User: The target is an ABM domain-containing protein from Campylobacter.

Target sequence: MVGFYVNVKLKAGCEAKFEEILKEIVPASRKDKGCISYECGVVAGTQREYCFMESWENLESQKEHMKSAHMVKNAAALEACKESQEVKIINFVSVKE

Starting antibody Fv, numbered sequentially along each chain: VH: QVQLQESGPGLVKPSETLSLTCTVSGFSINSWALHWVRQAPGKGLEWLGVIIFPVYIEYNTPFTSRLTISVDTSKNQFSLKLSSVTAADTAVYYCARGNFRYFDHWGQGTLVTVSS VL: EIVLTQSPDFQSVTPKEKVTITCRASQSVPTFLHWYQQKPDQSPKLLIKHASVLQSGIPSRFSGSGSGTDFTLTINSLEAEDAATYYCQQGLFPPATFGQGTKLEIK

Modelled complex:
């Protein structure tokens, strides 16, 4: 299980357009093979910082997700909204119940 | 001020290992895709591979058996090793930063000559 | 592997003229086509990303268009400093591939 935490700072005024794109890509990404969870939200205390919080069965599943129709279709529009981004790849700590 | 700088030997003998280091500044090496691209003299650009620390690695198909890309986060460096080199591996080698799609910052490049 | 074919390979151009460079992909790459400028003895510099989005700091005389398999880089009013080799690059999926380059020289 691997996580992708993607922090995105938006250009001013892009929030509504970005969130409209999220309405398509978030539900579709949750259905991608190997997706365990897929969420995006605004970082508390900010107006234009968003975080994608994703978990995948393996790296190959996330690689296939980036090739999906919903990600490919929206890539240019997402890029136009982004001022900057940072990616962290997370190896989850195993925690027993 | 994002900066990338390649370093390493400019001359390598055939059958030996070409080893280069890219030193970066102005960004977190853990948070970006880190690429190697080369350019043979008078030729075009050839993508070699990408690493996102710690475990995401892709190599261009012709290089999968010879190429290793690694990151040393404590030194803000990532490295290229290309084994069993021939004259065909003579090129300017560039390190670059970006995402999966494109390369927004490039090093100055370093010429590596493979010669007896 | 996705092959990119640029046209022309070489063009001798006059300042202030409009210059058009094309890139054709062997298979569809939607808008994952990017353009780089490489001046003599320098590293490549990103000009255009996602077919048509101008990179920050790049003069507005540069523009890009296209989707799918056919792409165009345009320099609307050429300046002497634009003498360089231009490369298209697809970034749909690894491996990234480049066109063979288009060299522009000033008459």
């Amino acid at each position: 299980m691997v996580g992708f935490y993607v922090n995105v700072k938006l250009k001013a005024g892009c929030e509504a357009k970005f969130e409209e794109i999220l309405k398509e890509i978030v539900p579709a990404s949750r259905k991608d093979k190997g997706c365990i969870s897929y969420e995006c939200g605004v970082v508390a205390g900010t107006q234009r910082e968003y975080c994608f919080m994703e978990s995948w069965e393996n790296l190959e599943s996330q690689k296939e997700h980036m090739k999906s129709a919903h990600m490919v279709k929206n890539a240019a529009a997402l890029e136009a909204c982004k001022e900057s981004q940072e990616v962290k790849i997370i190896n989850f700590v195993s925690v027993k119940e | 001020q994002v900066q990338l700088q390649e370093s390493g030997p400019g001359l390598v003998k055939p059958s030996e290992t070409l080893s280069l280091t890219c030193t970066v500044s102005g960004f977190s090496i853990n948070s970006w895709a880190l690429h190697w691209v080369r350019q043979a003299p008078g030729k075009g650009l050839e993508w070699l591979g990408v690493i996102i620390f710690p475990v995401y690695i892709e190599y261009n198909t012709p290089f999968t058996s010879r190429l290793t890309i690694s990151v040393d986060t404590s030194k803000n460096q990532f490295s290229l090793k290309l084994s069993s080199v021939t004259a065909a591996d003579t090129a300017v080698y560039y390190c670059a930063r970006g995402n999966f799609r494109y390369f927004d910052h490039w090093g100055q490049g370093t010429l590596v000559t493979v010669s007896s | 592997e996705i092959v990119l074919t640029q046209s022309p390979d070489f063009q001798s151009v006059t300042p202030k003229e409009k210059v058009t460079i094309t890139c054709r992909a062997s298979q569809s790459v939607p808008t994952f086509l990017h353009w780089y400028q490489q001046k003599p003895d320098q590293s490549p510099k990103l000009l255009i990303k996602h077919a048509s989005v101008l990179q920050s700091g790049i003069p507005s005389r540069f523009s890009g268009s296209g989707s799918g398999t056919d792409f165009t880089l345009t320099i609307n009013s050429l300046e002497a400093e634009d003498a360089a080799t231009y490369y298209c690059q697809q970034g749909l999926f690894p491996p990234a591939t480049f066109g063979q380059g288009t060299k522009l020289e000033i008459k």

Reply: All structures and outcomes here are computed predictions, and none comes from an assay.

User: What does heavy p.Val55Tyr + light p.Pro30Ile do?

Reply: It underperforms the starting design, our reference, by a wide margin in silico. Heavy Val55 rests against target Leu59, and light Pro30 against target Val72. The variant cannot be placed reliably on the target, so its contacts are unknown and neither swap can be singled out.

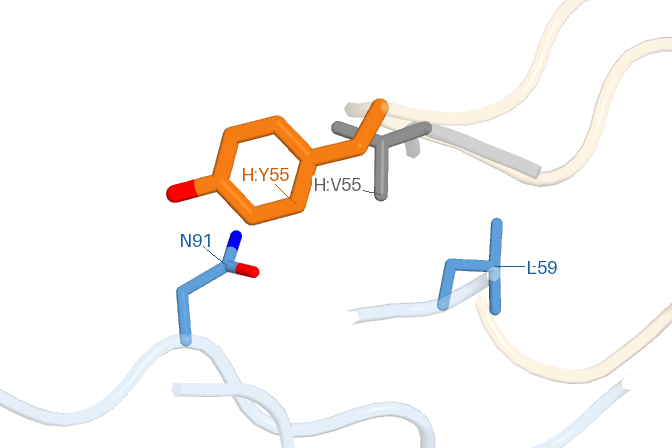
Heavy p.Val55Tyr near target Leu59 and Asn91, with the old side chain gray, the new one orange and target residues blue. These views use one predicted model apiece and draw its polar contacts as dashes; some don't hold up in repeat predictions, and the text doesn't count them.

User: And heavy p.Ile52Leu + p.Arg101Lys?

Reply: This step roughly ties with the reference, which stays. In CDR-H2, leucine covers target Ile89 as isoleucine does. In CDR-H3, lysine gives up arginine's hydrogen bond to the target Met66 backbone and only grazes that residue.

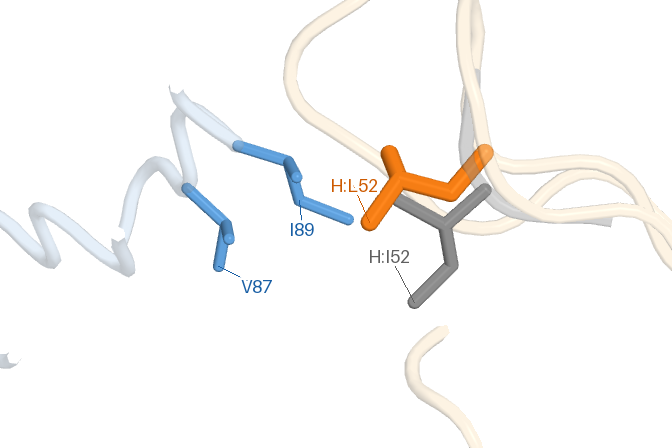
Heavy p.Ile52Leu beside target Val87 and Ile89.

User: What about heavy p.Trp32Tyr?

Reply: Performance is about level, and the swap is not kept. This CDR-H1 tryptophan hardly reaches target Gln85, whereas tyrosine hydrogen-bonds to its backbone and leans on target Glu86. The extra contacts bring no clear benefit.

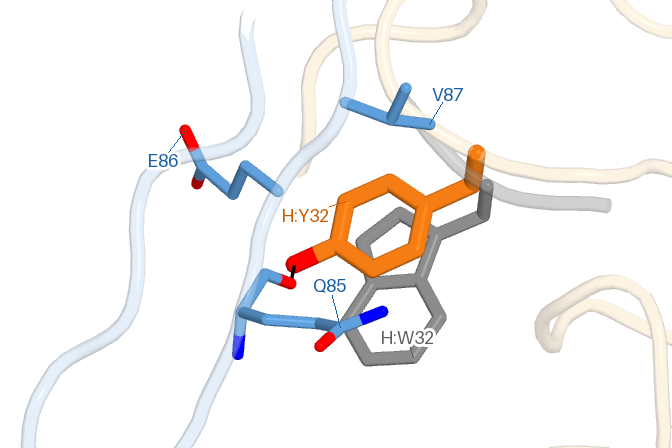
Heavy p.Trp32Tyr with target Gln85, Glu86 and Val87.

User: How does light p.Phe93Glu fare?

Reply: It outperforms in silico and becomes the reference. Phenylalanine in CDR-L3 lies against target Lys67, while glutamate forms a salt bridge with it. An opposite charge probably suits that lysine better than a nonpolar ring does.

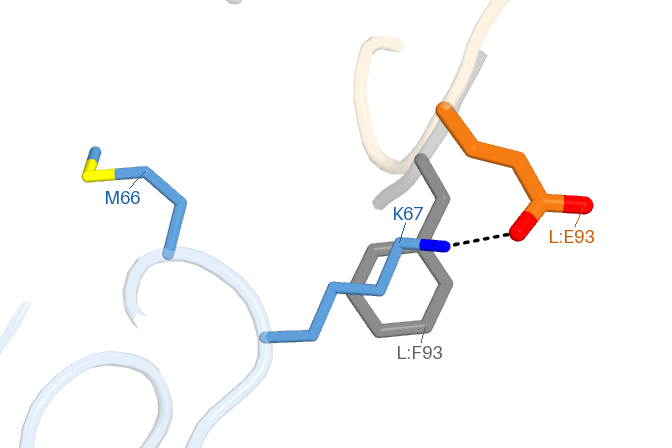
Light p.Phe93Glu near target Met66 and Lys67.

User: What happens with light p.Val53Ile?

Reply: The variant outperforms the reference in silico and replaces it. This CDR-L2 valine touches target Ala76, Glu79 and Ala80; isoleucine keeps the last two, and heavy Trp32 loses contact with target Gln85. The larger side chain may fill the space better, but the contacts do not explain the gain.

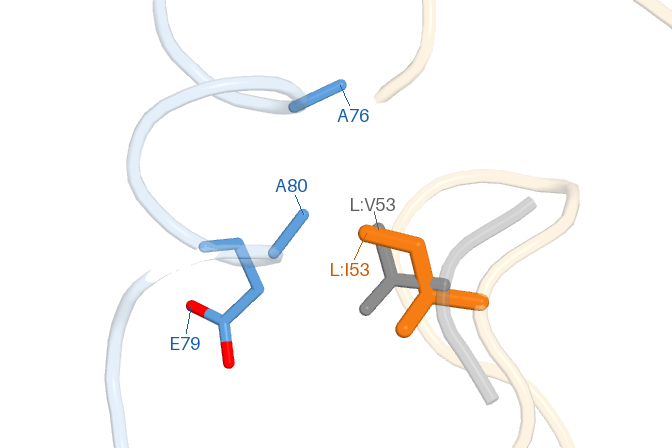
Light p.Val53Ile with target Ala76, Glu79 and Ala80.

User: And heavy p.Trp32Tyr + p.Phe53Gly?

Reply: Together they outperform in silico, so both carry forward. Heavy Trp32 now sits against target Glu86, and tyrosine adds a hydrogen bond to that contact. Heavy Phe53 only brushes target Ile89, and glycine has no consistent partner. Heavy Ser31 loses a hydrogen bond to target Lys88, and heavy Val55 leaves target Leu59. Tyrosine alone is neutral on the starting design, so removing the phenylalanine ring may help the loops settle, but neither swap is isolated on this background.

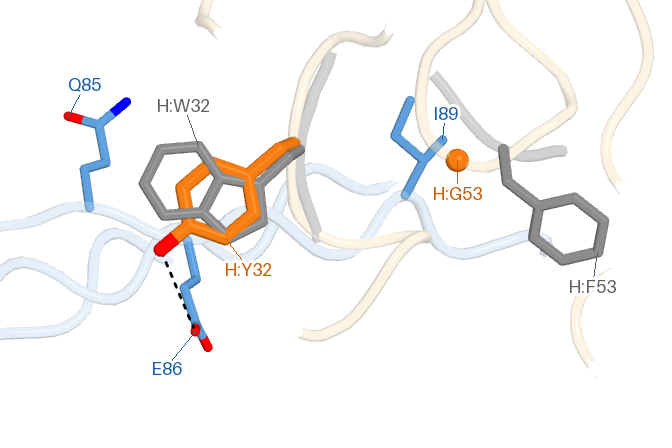
Heavy p.Trp32Tyr + p.Phe53Gly near target Gln85, Glu86 and Ile89.

User: What does light p.His50Lys do?

Reply: In silico it underperforms severely and is dropped. The CDR-L2 histidine nestles against Ala75, Ala76 and Glu79 on a target helix. With lysine, no dependable arrangement of the complex emerges. A flexible, charged chain may be a poor substitute for the compact ring, even beside a glutamate.

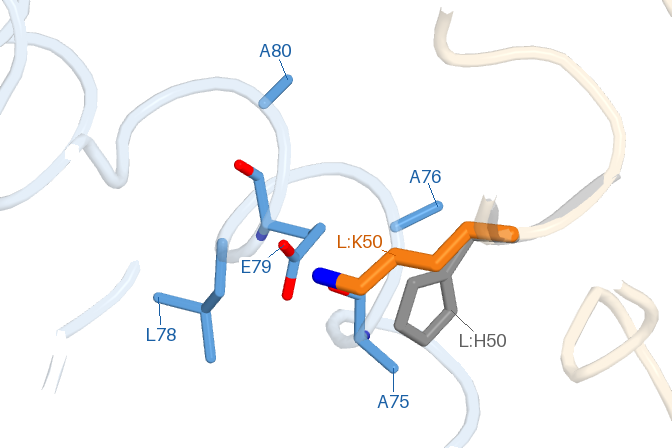
Light p.His50Lys overlaid on the reference pose, with target Ala75, Ala76, Leu78, Glu79 and Ala80.

User: How about heavy p.Glu58Trp + light p.Pro30Tyr?

Reply: The result is about even, and the reference stands. Heavy Glu58 forms a salt bridge with target Lys63, which tryptophan scarcely touches. Light Tyr30 takes over proline's contact with target Val72, and the intermittent bridge from light Glu93 to target Lys67 reappears. Losses and gains may cancel.

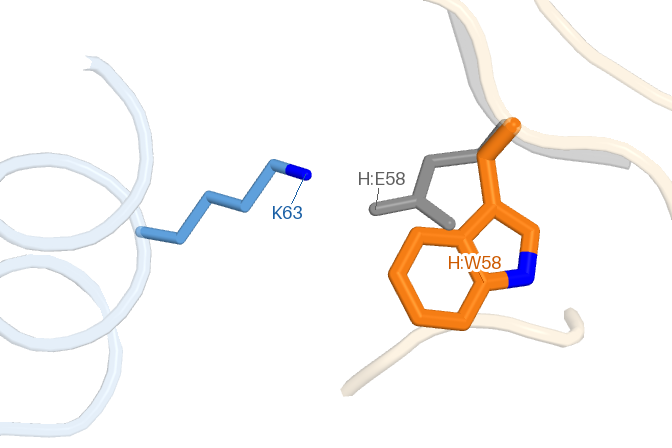
Heavy p.Glu58Trp beside target Lys63.

User: And heavy p.Ser31His + p.Tyr102Arg?

Reply: This pair underperforms in silico and is set aside. Histidine retains serine's contacts with target Glu86 and Val87, adding a hydrogen bond to Glu86 and contact with Lys88. Arginine still lies against target Glu79, trading tyrosine's hydrogen bond for a salt bridge. These seemingly favorable contacts leave the decline unexplained.

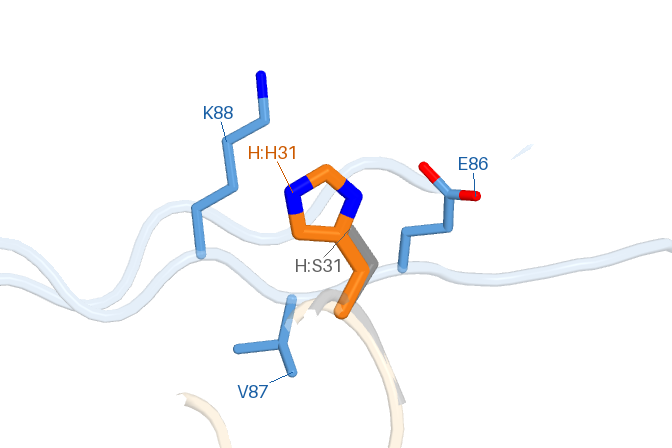
Heavy p.Ser31His with target Glu86, Val87 and Lys88.

User: What comes of heavy p.Tyr32Asn + p.Arg101Trp?

Reply: The step underperforms in silico, so neither swap stays. The shorter asparagine loses tyrosine's hydrogen bond and packing with target Glu86. Tryptophan presses on target Met66 and Glu79 but lacks arginine's bond to the Met66 backbone. Light Lys49 also loses its packing and salt bridge with target Glu79, perhaps crowded out by the large ring.

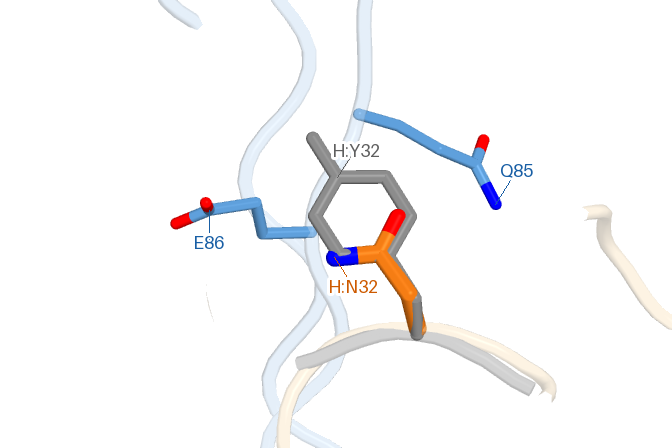
Heavy p.Tyr32Asn near target Gln85 and Glu86.

User: What about light p.Lys49Tyr?

Reply: Tyrosine underperforms in silico, and lysine stays. This framework lysine lies along target Glu79 and pairs with its charge, while tyrosine makes only glancing contact. Light Ile53 also loses a contact with target Ala76 that it makes in the current reference. The salt bridge likely matters, although it comes from outside the CDRs.

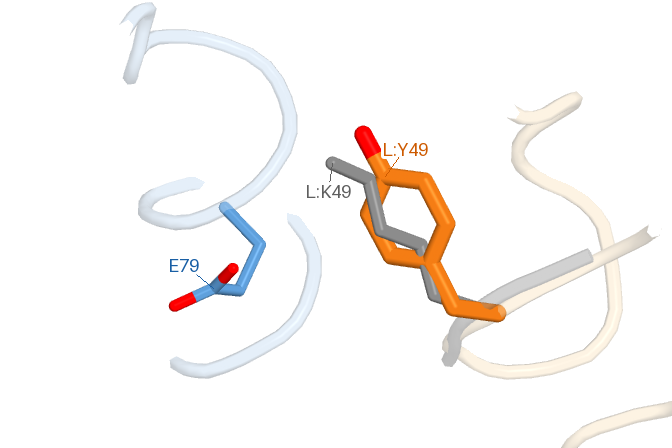
Light p.Lys49Tyr beside target Glu79.

User: How does heavy p.Arg101Tyr compare?

Reply: It roughly matches the reference and is not adopted. Arginine's hydrogen bond to the target Met66 backbone gives way to packing against Met66 by both heavy Tyr101 and heavy Phe100. Nonpolar contact may make up for the bond.

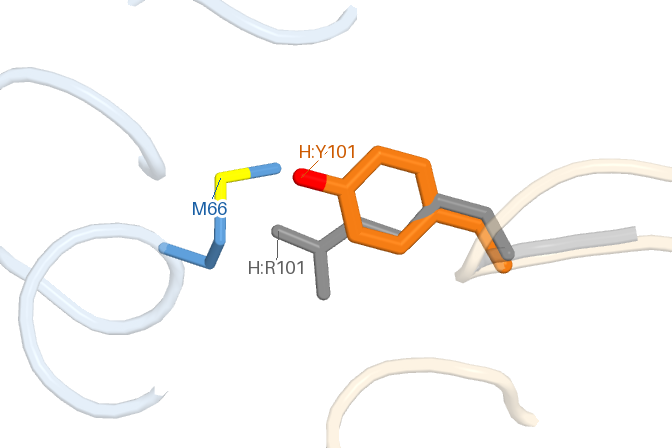
Heavy p.Arg101Tyr beside target Met66.

User: And heavy p.Ser31Val + p.Glu58Arg?

Reply: In silico the combination underperforms, leaving the reference unchanged. Valine preserves serine's contacts and adds packing against target Val87 and Lys88. Arginine forfeits the salt bridge to target Lys63 and just skims target Leu59. Heavy Tyr56 gains contacts with target Leu59 and Ile89, and heavy Phe100 with target Phe4. Since the earlier tryptophan variant loses the same bridge without a net cost, positive charge near Lys63 may be the problem, though valine could contribute.

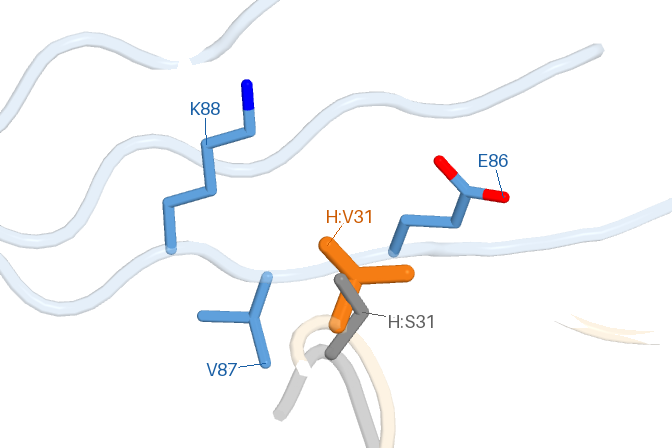
Heavy p.Ser31Val with target Glu86, Val87 and Lys88.

User: What does heavy p.Ser31Tyr do?

Reply: It makes little difference, so serine remains. Tyrosine keeps the contact with target Glu86 and the backbone hydrogen bond to target Val87, adding packing against Val87 and Lys88. Heavy Phe100 meets target Met66, and light Glu93 again bridges to target Lys67. The position may contribute mainly through its backbone.

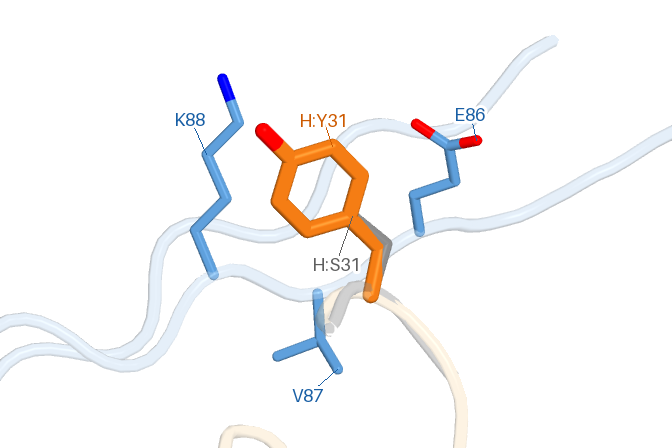
Heavy p.Ser31Tyr near target Glu86, Val87 and Lys88.

User: How about heavy p.Ile52Leu + light p.Phe32Leu?

Reply: This pair outperforms in silico and joins the reference. Heavy Leu52 maintains the contact with target Ile89. In CDR-L1, phenylalanine touches target Val72 and Ala75, but leucine only Val72. Heavy Arg101 gains packing against target Met66. The smaller side chain may let the surfaces fit more closely, but neither swap is tested alone.

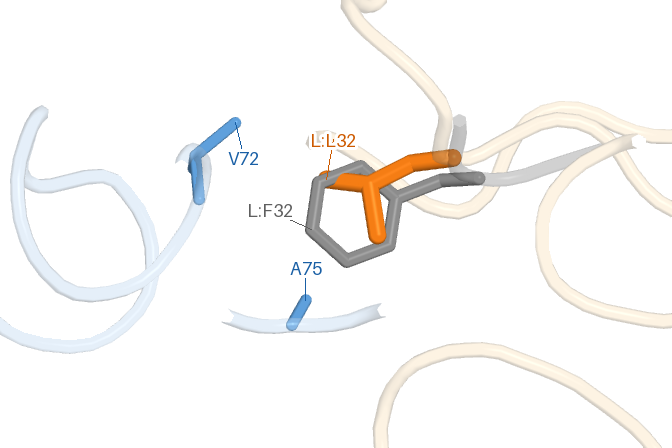
Light p.Phe32Leu with target Val72 and Ala75.

User: Which design is best overall?

Reply: The current reference, which far outperforms the start in silico and has a confidently predicted interface. It carries heavy p.Trp32Tyr + p.Ile52Leu + p.Phe53Gly and light p.Phe32Leu + p.Val53Ile + p.Phe93Glu.

Its sequence: VH: QVQLQESGPGLVKPSETLSLTCTVSGFSINSYALHWVRQAPGKGLEWLGVILGPVYIEYNTPFTSRLTISVDTSKNQFSLKLSSVTAADTAVYYCARGNFRYFDHWGQGTLVTVSS VL: EIVLTQSPDFQSVTPKEKVTITCRASQSVPTLLHWYQQKPDQSPKLLIKHASILQSGIPSRFSGSGSGTDFTLTINSLEAEDAATYYCQQGLEPPATFGQGTKLEIK

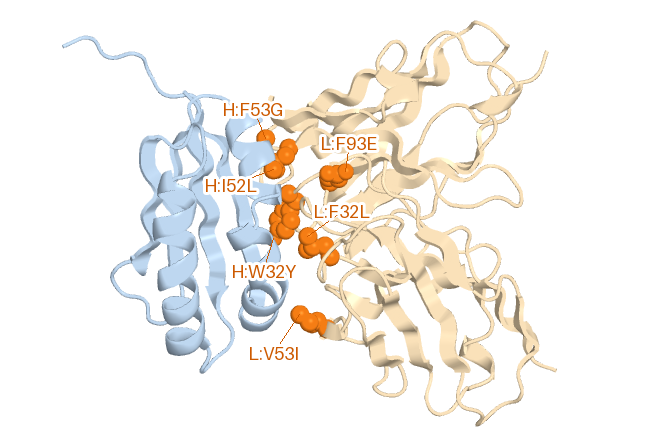
The whole final complex, with the target pale blue, the binder pale orange and side chains that differ from the start as orange spheres.

User: What does this target want from a binder?

Reply: The predictions favor surrounding target Glu79 with a positive charge at light 49, a histidine ring at light 50, isoleucine at light 53 and a hydrogen-bonding tyrosine at heavy 102. Modest nonpolar side chains suit target Val72 (light Pro30, Leu32 and Leu92) and Ile89 (heavy Leu52 and Val55). Along the target strand, heavy Ser31 pairs with the Val87 backbone, and heavy Tyr32, adopted together with Gly53, covers Glu86. Heavy 101 can meet target Met66 with arginine or tyrosine.

Glutamates at heavy 58 and light 93 complement target Lys63 and Lys67, though the first may be replaceable and the second's bridge is absent from the final model.

The predictions argue against lysine at light 50 and tyrosine at light 49. They also disfavor heavy Tyr55 with light Ile30, and the heavy pairs His31 with Arg102, Asn32 with Trp101, and Val31 with Arg58. Extra contacts alone do not ensure stronger predicted binding.